# Nanobody designs against a Planctomycetia WGR domain protein

Target, a WGR domain protein from Planctomycetia: MENLIRLAFEAHSIELNRHRHYEITVGRDLFDDWTVAIRYGRVGAGGQAQRWAAKQTADVKRLVSERLRRRLTAKKRIGCPYRLVMLDSAPGLDAAAWLPRELMARFF

Starting nanobody binder, numbered sequentially along the chain: QVQLQESGGGLVQPGGSLRLSCSASGSTSSIDTMGWYRQALGKQRELVANIASDGLTFYIDSVKGRFTISRDNAKNMVYLQMNSLKPEDTAVYFCNADVFDEDGDFDDYQYWGQGTQVTVSS

Backbone model:
């Protein structure tokens, strides 16, 4: 399994006692399928994890876009916005090509 | 779904003490922060105190030093010990639970109890 893109977000509110993380990892598995792993929860805790595989990049990009759009409504839903705290990608890979421009403008 | 049940409210003289309890049931493994809000007659509901699953607490300034929040994760209970009560603390007190909901619909990340009346009167 190979990790190609990793995005990590955090949302913090001292008053609401909310300290959340949300991490997306896009990669390839041993069968050359595209993979998406999502981990989320309270910063410093175990949290929850979800994983998908797909043959086509379009399916992976659609899933990633959907989950990031949900993070854009966090201030309304949980009282604090997510901010990007890490973006990492394999050499030669353009991580910005994996993100819709409107999401890039909101997070970056 | 999470259901919350408060208890422990009542009438007390200024300077007195009360202990509120809140029991959570249902899908409790997704709960992060539990806490208490209060609503005085004619006012908006306001935060009082909360406590997260890791034990980190928050208190509003007007209750610091007088109120203590605690949590028993194994029993899904949260408690508010209220000491040195003042007439200004009179309100309906609501238990609140905040959950992680990556699979749910928008806008349903908090659950509320029915409230318990606290009256501080000489």

All structures and binding effects described here were computed, and none was measured in an experiment.

## Design 1: D54Y/D103H

The modeled complex suggested that D54Y/D103H loosened binding relative to the starting nanobody, which served as the initial reference. Binder D54, in CDR2, had formed a salt bridge with target R42, and D103, in CDR3, had hydrogen-bonded to target Q50. The nanobody now adopted a different pose, with Y54 against target R62 and H103 lacking a stable partner. Removing the negative charge beside R42 may have released an anchor. The reference was kept.

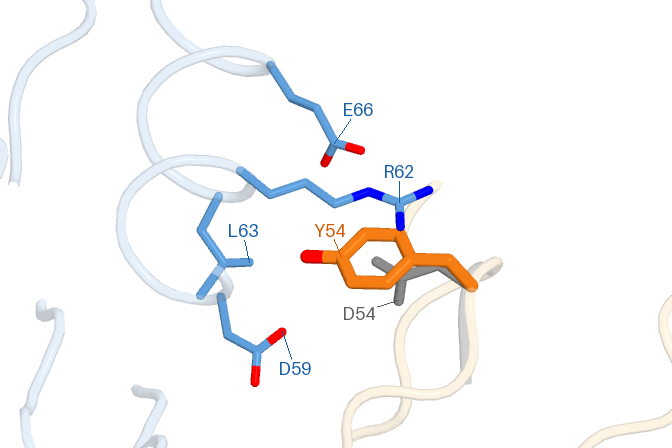
D54Y near target D59, R62, L63 and E66, with the old binder overlaid on the new pose (old side chain gray, new orange, target residues blue). Dashes in these pictures mark polar contacts in a single prediction; the text follows the consensus of the predictions, so the two can differ.

## Design 2: F58Y/F100P

If F58Y/F100P were made, binding would probably be compromised. In CDR2, Y58 lay against target I14 and E15 just as the phenylalanine had. In CDR3, F100 had spanned target R20, G41 and R42, whereas the compact proline reached only R20. Binder D98 also stopped packing against target R18. The reduced coverage at position 100 seemed the likelier cause, and neither mutation was adopted.

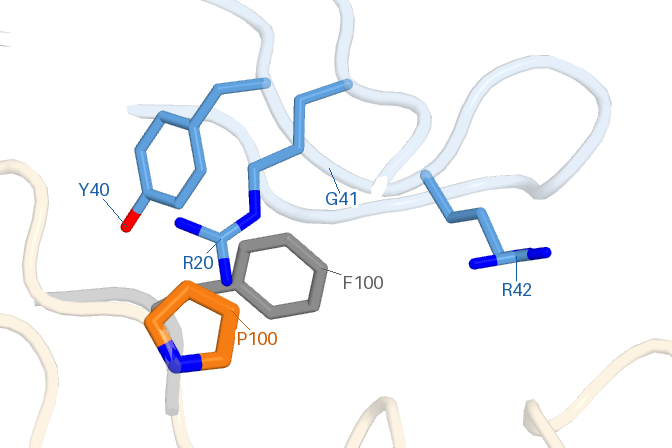
F100P with target R20, Y40, G41 and R42.

## Design 3: T33V/F58Y

Put simply, T33V/F58Y was predicted to make the nanobody stick more tightly. In CDR1, V33 still packed against target N17 but gave up the threonine's hydrogen bond to that residue's backbone. Y58 retained the contacts with target I14 and E15, while binder D98 again lost its packing on target R18. Valine resembles threonine in shape and is cheaper to bury, which might have helped, but the contacts did not explain the gain. This design became the reference.

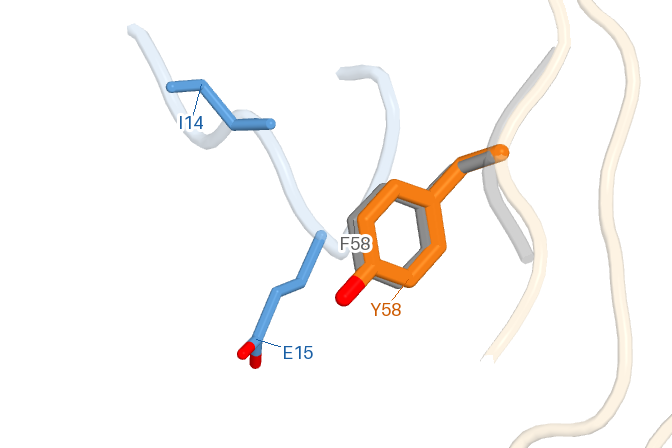
F58Y with target I14 and E15.

## Design 4: Y58S/G104Y

Against Y58S/G104Y, the reference was expected to remain the better binder. Serine only grazed target I14, E15 and N17, leaving little of the packing that the ring had supplied on I14 and E15. In CDR3, position 104 traded a faint contact with target Q50 for an equally faint one with R77. Binder D103 gained a backbone hydrogen bond to target R70, apparently too little to offset the missing ring. The pair was dropped.

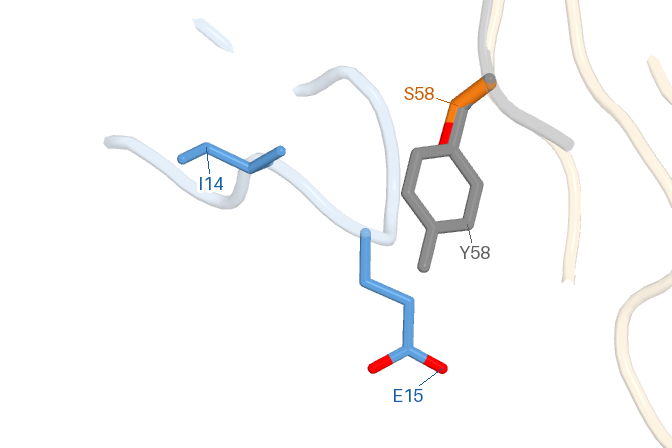
Y58S with target I14 and E15.

## Design 5: A52N/F100Y

Evaluating A52N/F100Y suggested much poorer binding. In the reference, the small A52 of CDR2 rested against target R42, and F100 covered target R20, Y40 and G41. The variant could not be placed reliably on the target, so its contacts were unknown. Both mutations added size and polarity at close-fitting positions, and either could have been responsible. The reference stood.

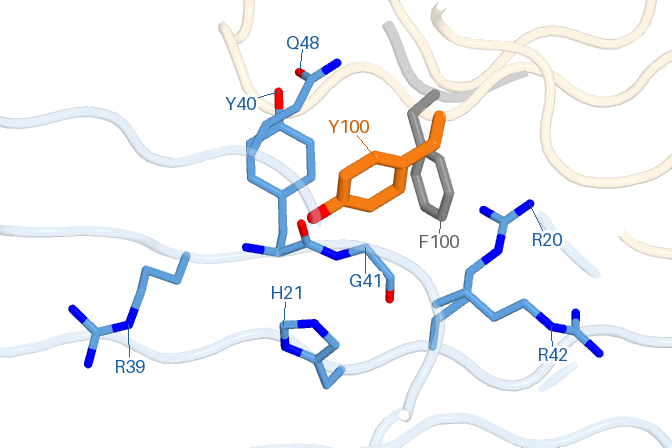
F100Y overlaid on the earlier design's pose, near target R20, H21, R39, Y40, G41, R42 and Q48.

## Design 6: D54E/Q110E

The model indicated that D54E/Q110E weakened binding compared with the reference. E54 preserved both the packing and the salt bridge with target R42. At the end of CDR3, E110 formed a salt bridge with target R18, which the glutamine had only brushed. These contacts did not account for the decline, although the longer, more flexible glutamate may have suited R42 less well than aspartate. Neither mutation was retained.

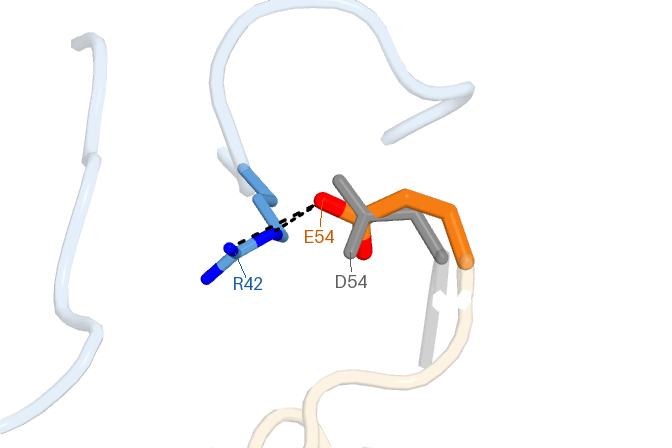
D54E with target R42.

## Design 7: Y58F/D105L/F106Y

With Y58F/D105L/F106Y, binding would probably be about the same. F58 kept the packing on target I14 and E15, suggesting that the tyrosine hydroxyl was dispensable. In CDR3, L105 replaced a salt bridge to target R70 with a backbone hydrogen bond to it and packing against R67. F106 had nestled among target Y22, I38, Y40 and R71, but Y106 merely skimmed R70. Gains and losses may have balanced, and the reference was unchanged.

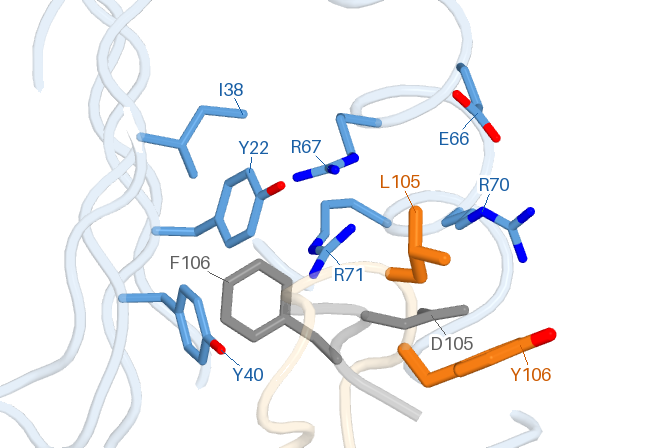
F106Y and D105L near target Y22, I38, Y40, E66, R67, R70 and R71.

## Design 8: F106Y/Q110E

F106Y/Q110E was predicted to leave the nanobody sticking about as well as before. Y106 made no lasting contact with the target, while E110 again paired with target R18 and binder D98 regained its packing there. Having twice been lost without a net penalty, the packing of F106 looked replaceable. The result also cast suspicion on D54E in design 6, without isolating it. The reference was kept.

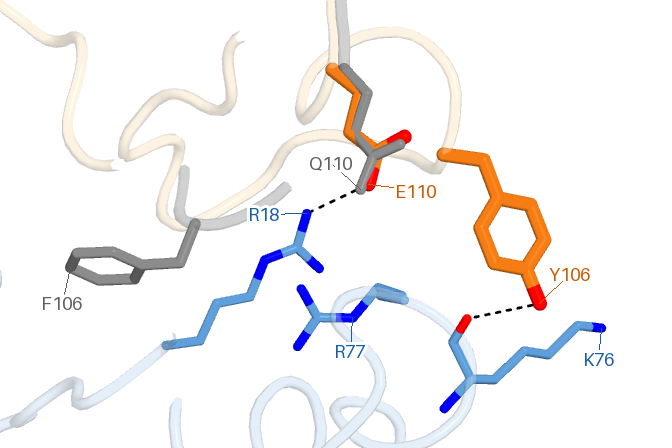
F106Y and Q110E near target R18, K76 and R77, with the old binder overlaid on the new pose.

## Design 9: I51V/F100I/F106D

With I51V/F100I/F106D, the reference was outperformed in predicted binding. Position 51, in CDR2, remained at the fringe of target N17. I100 kept the contacts with target R20, Y40 and G41 and added R42, so a branched aliphatic side chain appeared to fit this stretch of strand well. D106 gave up the aromatic packing and only grazed target R70, though its charge may have suited the arginine-rich surroundings. Credit could not be assigned, and all three mutations entered the new reference.

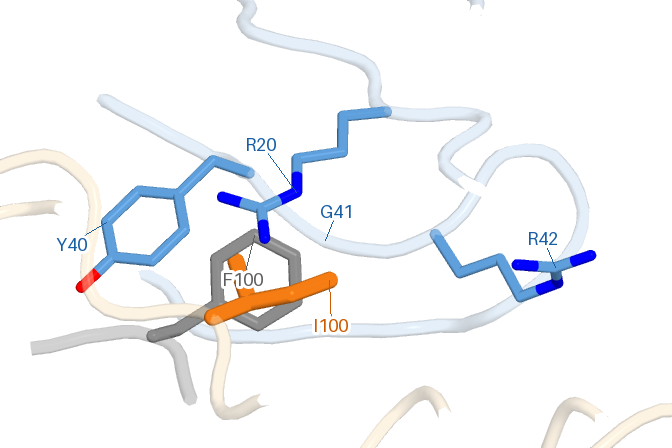
F100I with target R20, Y40, G41 and R42.

## Design 10: L56Y/D101M

The calculation for L56Y/D101M suggested essentially unchanged binding. Position 56, in CDR2, hydrogen-bonded to target N17 through its backbone, which tyrosine did as well as leucine. Position 101, in CDR3, stayed in marginal contact with target Y40. Binder D103 lost a hydrogen bond to target Y22 and packing on R67, at no evident net cost. The pair was not carried forward.

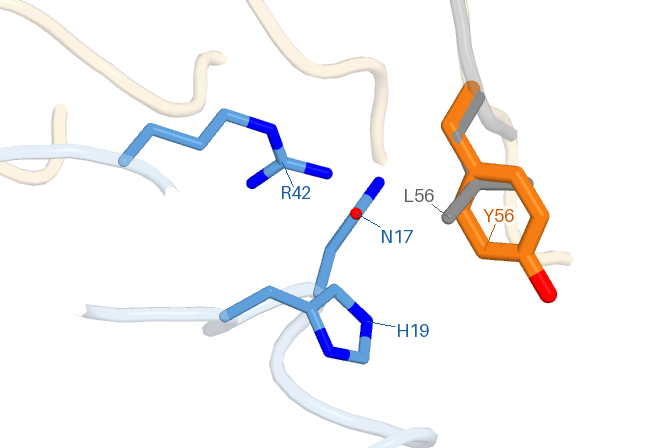
L56Y near target N17, H19 and R42.

## Design 11: D32H/I100Y

The modeled complex suggested that D32H/I100Y loosened binding greatly. D32, in CDR1, had packed against target R42 and formed a salt bridge with it, but the largely neutral histidine only brushed R20. Y100 touched target G41 and hydrogen-bonded to the R42 backbone, losing the isoleucine's wider coverage. The pose shifted, breaking the salt bridge from binder D98 to target R20 and the contacts of binder D103 with target Y22 and R67. Both the lost charge and the bulkier ring were plausible causes. The reference stood.

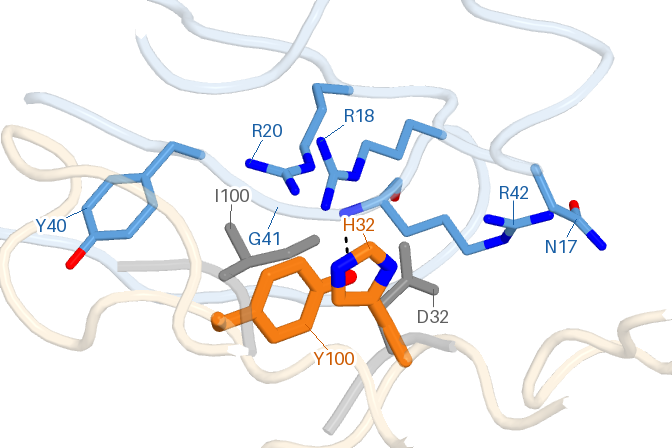
I100Y and D32H near target N17, R18, R20, Y40, G41 and R42.

## Design 12: T57I/G104S

If T57I/G104S were introduced, binding would likely be little affected. Position 57, in CDR2, hardly reached target N17 with either side chain. G104 had made a backbone hydrogen bond to target R70, whereas S104 found no consistent partner, and binder D103 again let go of target Y22 and R67. These loop contacts therefore seemed to contribute little. Neither mutation was adopted.

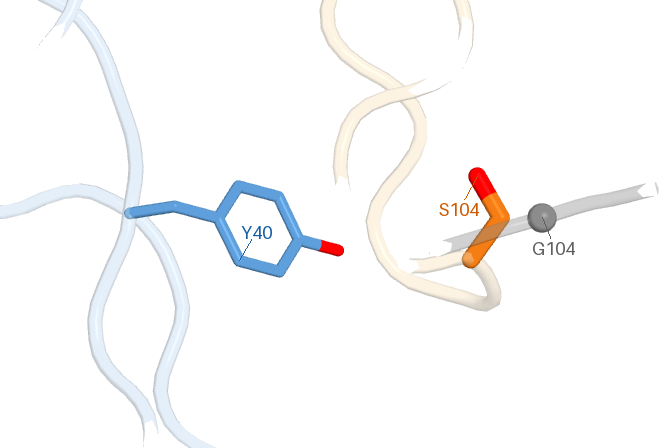
G104S near target Y40.

## Design 13: D54Y/Y58L

In short, D54Y/Y58L was expected to make the nanobody stick far less tightly. Y54 abandoned the salt bridge with target R42 and rested on target A45. L58 made only glancing contact with target I14, E15 and N17, so it was apparently no substitute for a flat ring. Binder N50 also lost its hydrogen bond to the target E15 backbone, and binder D107 its packing on target R77. CDR2 seemed to have lost its hold on both sides, and the reference was retained.

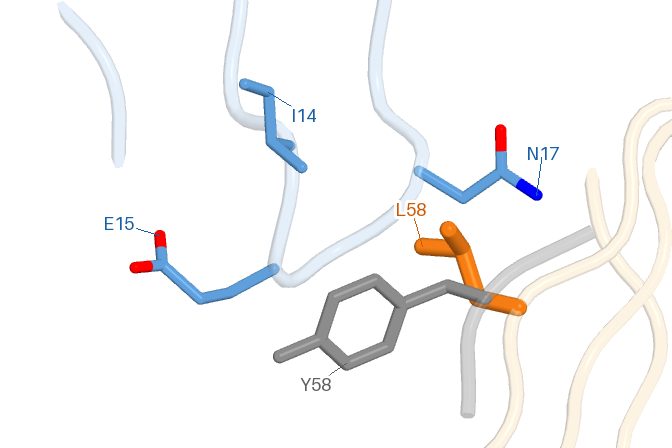
Y58L with target I14, E15 and N17.

## Design 14: D54G/D98F/D108E

Set against D54G/D98F/D108E, the reference was predicted to be by far the better binder. G54 no longer engaged target R42. In CDR3, F98 packed on target R18 and I78 but could not reproduce the aspartate's salt bridges with R18 and R20. E108 lost the bridge to R18 despite keeping its charge. Elsewhere, binder E102 and Y109 gained contacts with target R70 and R77, respectively, while binder N50 and D107 lost packing on target N17 and R77. Nonpolar contact apparently could not replace the charge pairing, and the mutations were dropped.

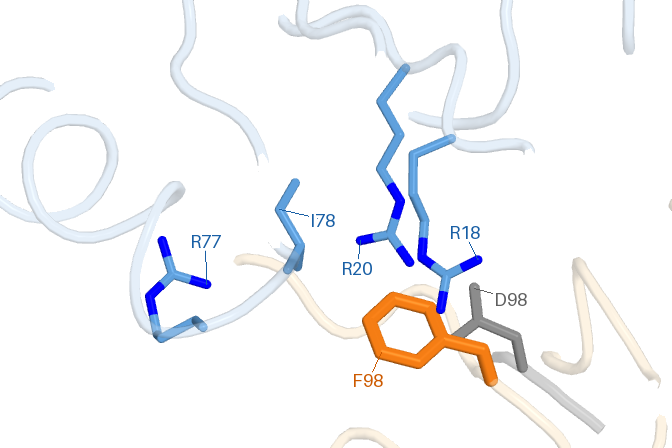
D98F with target R18, R20, R77 and I78.

## Design 15: V33I/V51I

Modeling V33I/V51I pointed to poorer binding. I33 kept the packing on target N17 and extended to R18, while the restored I51 remained peripheral to N17. Binder D103 lost its contacts with target Y22 and R67, but that had been tolerated in designs 10 and 12. Crowding at position 33 or reversal of a useful I51V was possible, and the contacts did not settle the matter. Both valines stayed.

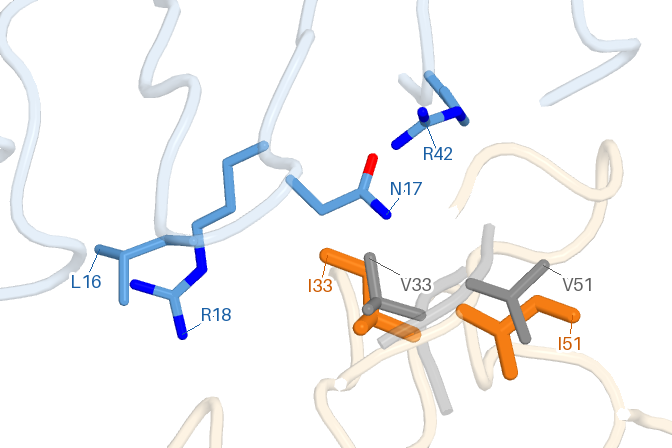
V33I and V51I near target L16, N17, R18 and R42.

## Design 16: E102P/D107E

The model indicated that E102P/D107E tightened binding, although both CDR3 positions lost contacts. E102 had formed salt bridges with target R20 and R71 and engaged Y22, Y40 and Y82, whereas P102 made only a backbone hydrogen bond to Y40. E107 kept the bridge to target R70 but lost those to R71 and R77. Binder I100 also left target Y40, and D103 left target Y22 and R67.

In exchange, binder D103, G104 and D105 gained backbone hydrogen bonds to target Q50, R71 and R77, respectively. Binder D106 now paired with target R20 and R71 and lay against I78 and Y82, taking over much of the role of E102. Proline may have favored this loop arrangement, but its effect was not isolated. Both mutations were carried forward.

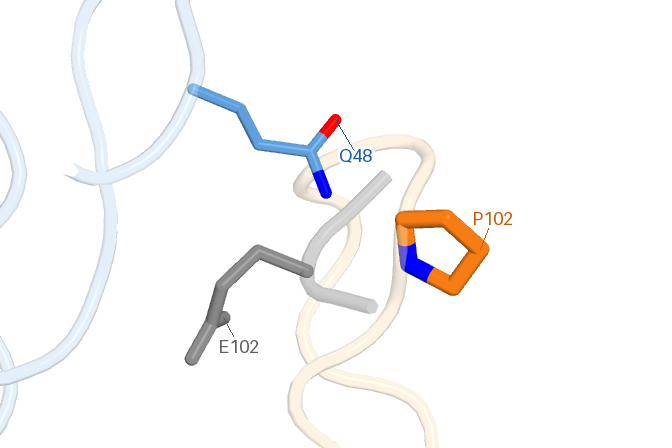
E102P near target Q48, with the old binder overlaid on the new pose.

## The final design and what the target wants

Design 16 was the best overall, carrying T33V/I51V/F58Y/F100I/E102P/F106D/D107E. It had a confidently modeled interface and was predicted to bind far better than the starting nanobody.

Final sequence: QVQLQESGGGLVQPGGSLRLSCSASGSTSSIDVMGWYRQALGKQRELVANVASDGLTYYIDSVKGRFTISRDNAKNMVYLQMNSLKPEDTAVYFCNADVIDPDGDDEDYQYWGQGTQVTVSS

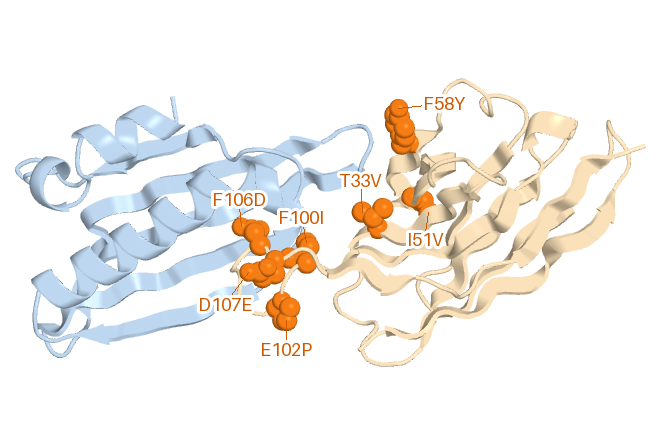
The whole final complex, with the target pale blue, the binder pale orange and the side chains that differ from the start as orange spheres.

The predictions favored an acidic binder for this arginine-rich surface. Binder D32 and D54 held target R42, D98 bridged target R18 and R20, and D108 also paired with R18. Further along CDR3, D106 engaged target R20 and R71, and E107 engaged R70. That part of the loop tolerated more change, and the best arrangement combined P102 with backbone hydrogen bonds to the target.

Around the charges, the models favored closely fitted side chains: isoleucine at binder position 100 across target R20, G41 and R42, an aromatic ring at 58 against target I14 and E15, and valine at 33 against target N17. Binder N50 and the backbone of L56 supplied hydrogen bonds to N17.

With the caveat that mutations were always tested in combination, the predictions argued against replacing the aspartates at binder positions 32, 54 and 98, even with glutamate at 54. They also disfavored tyrosine or proline at 100, serine or leucine at 58, and enlarging A52 or V33.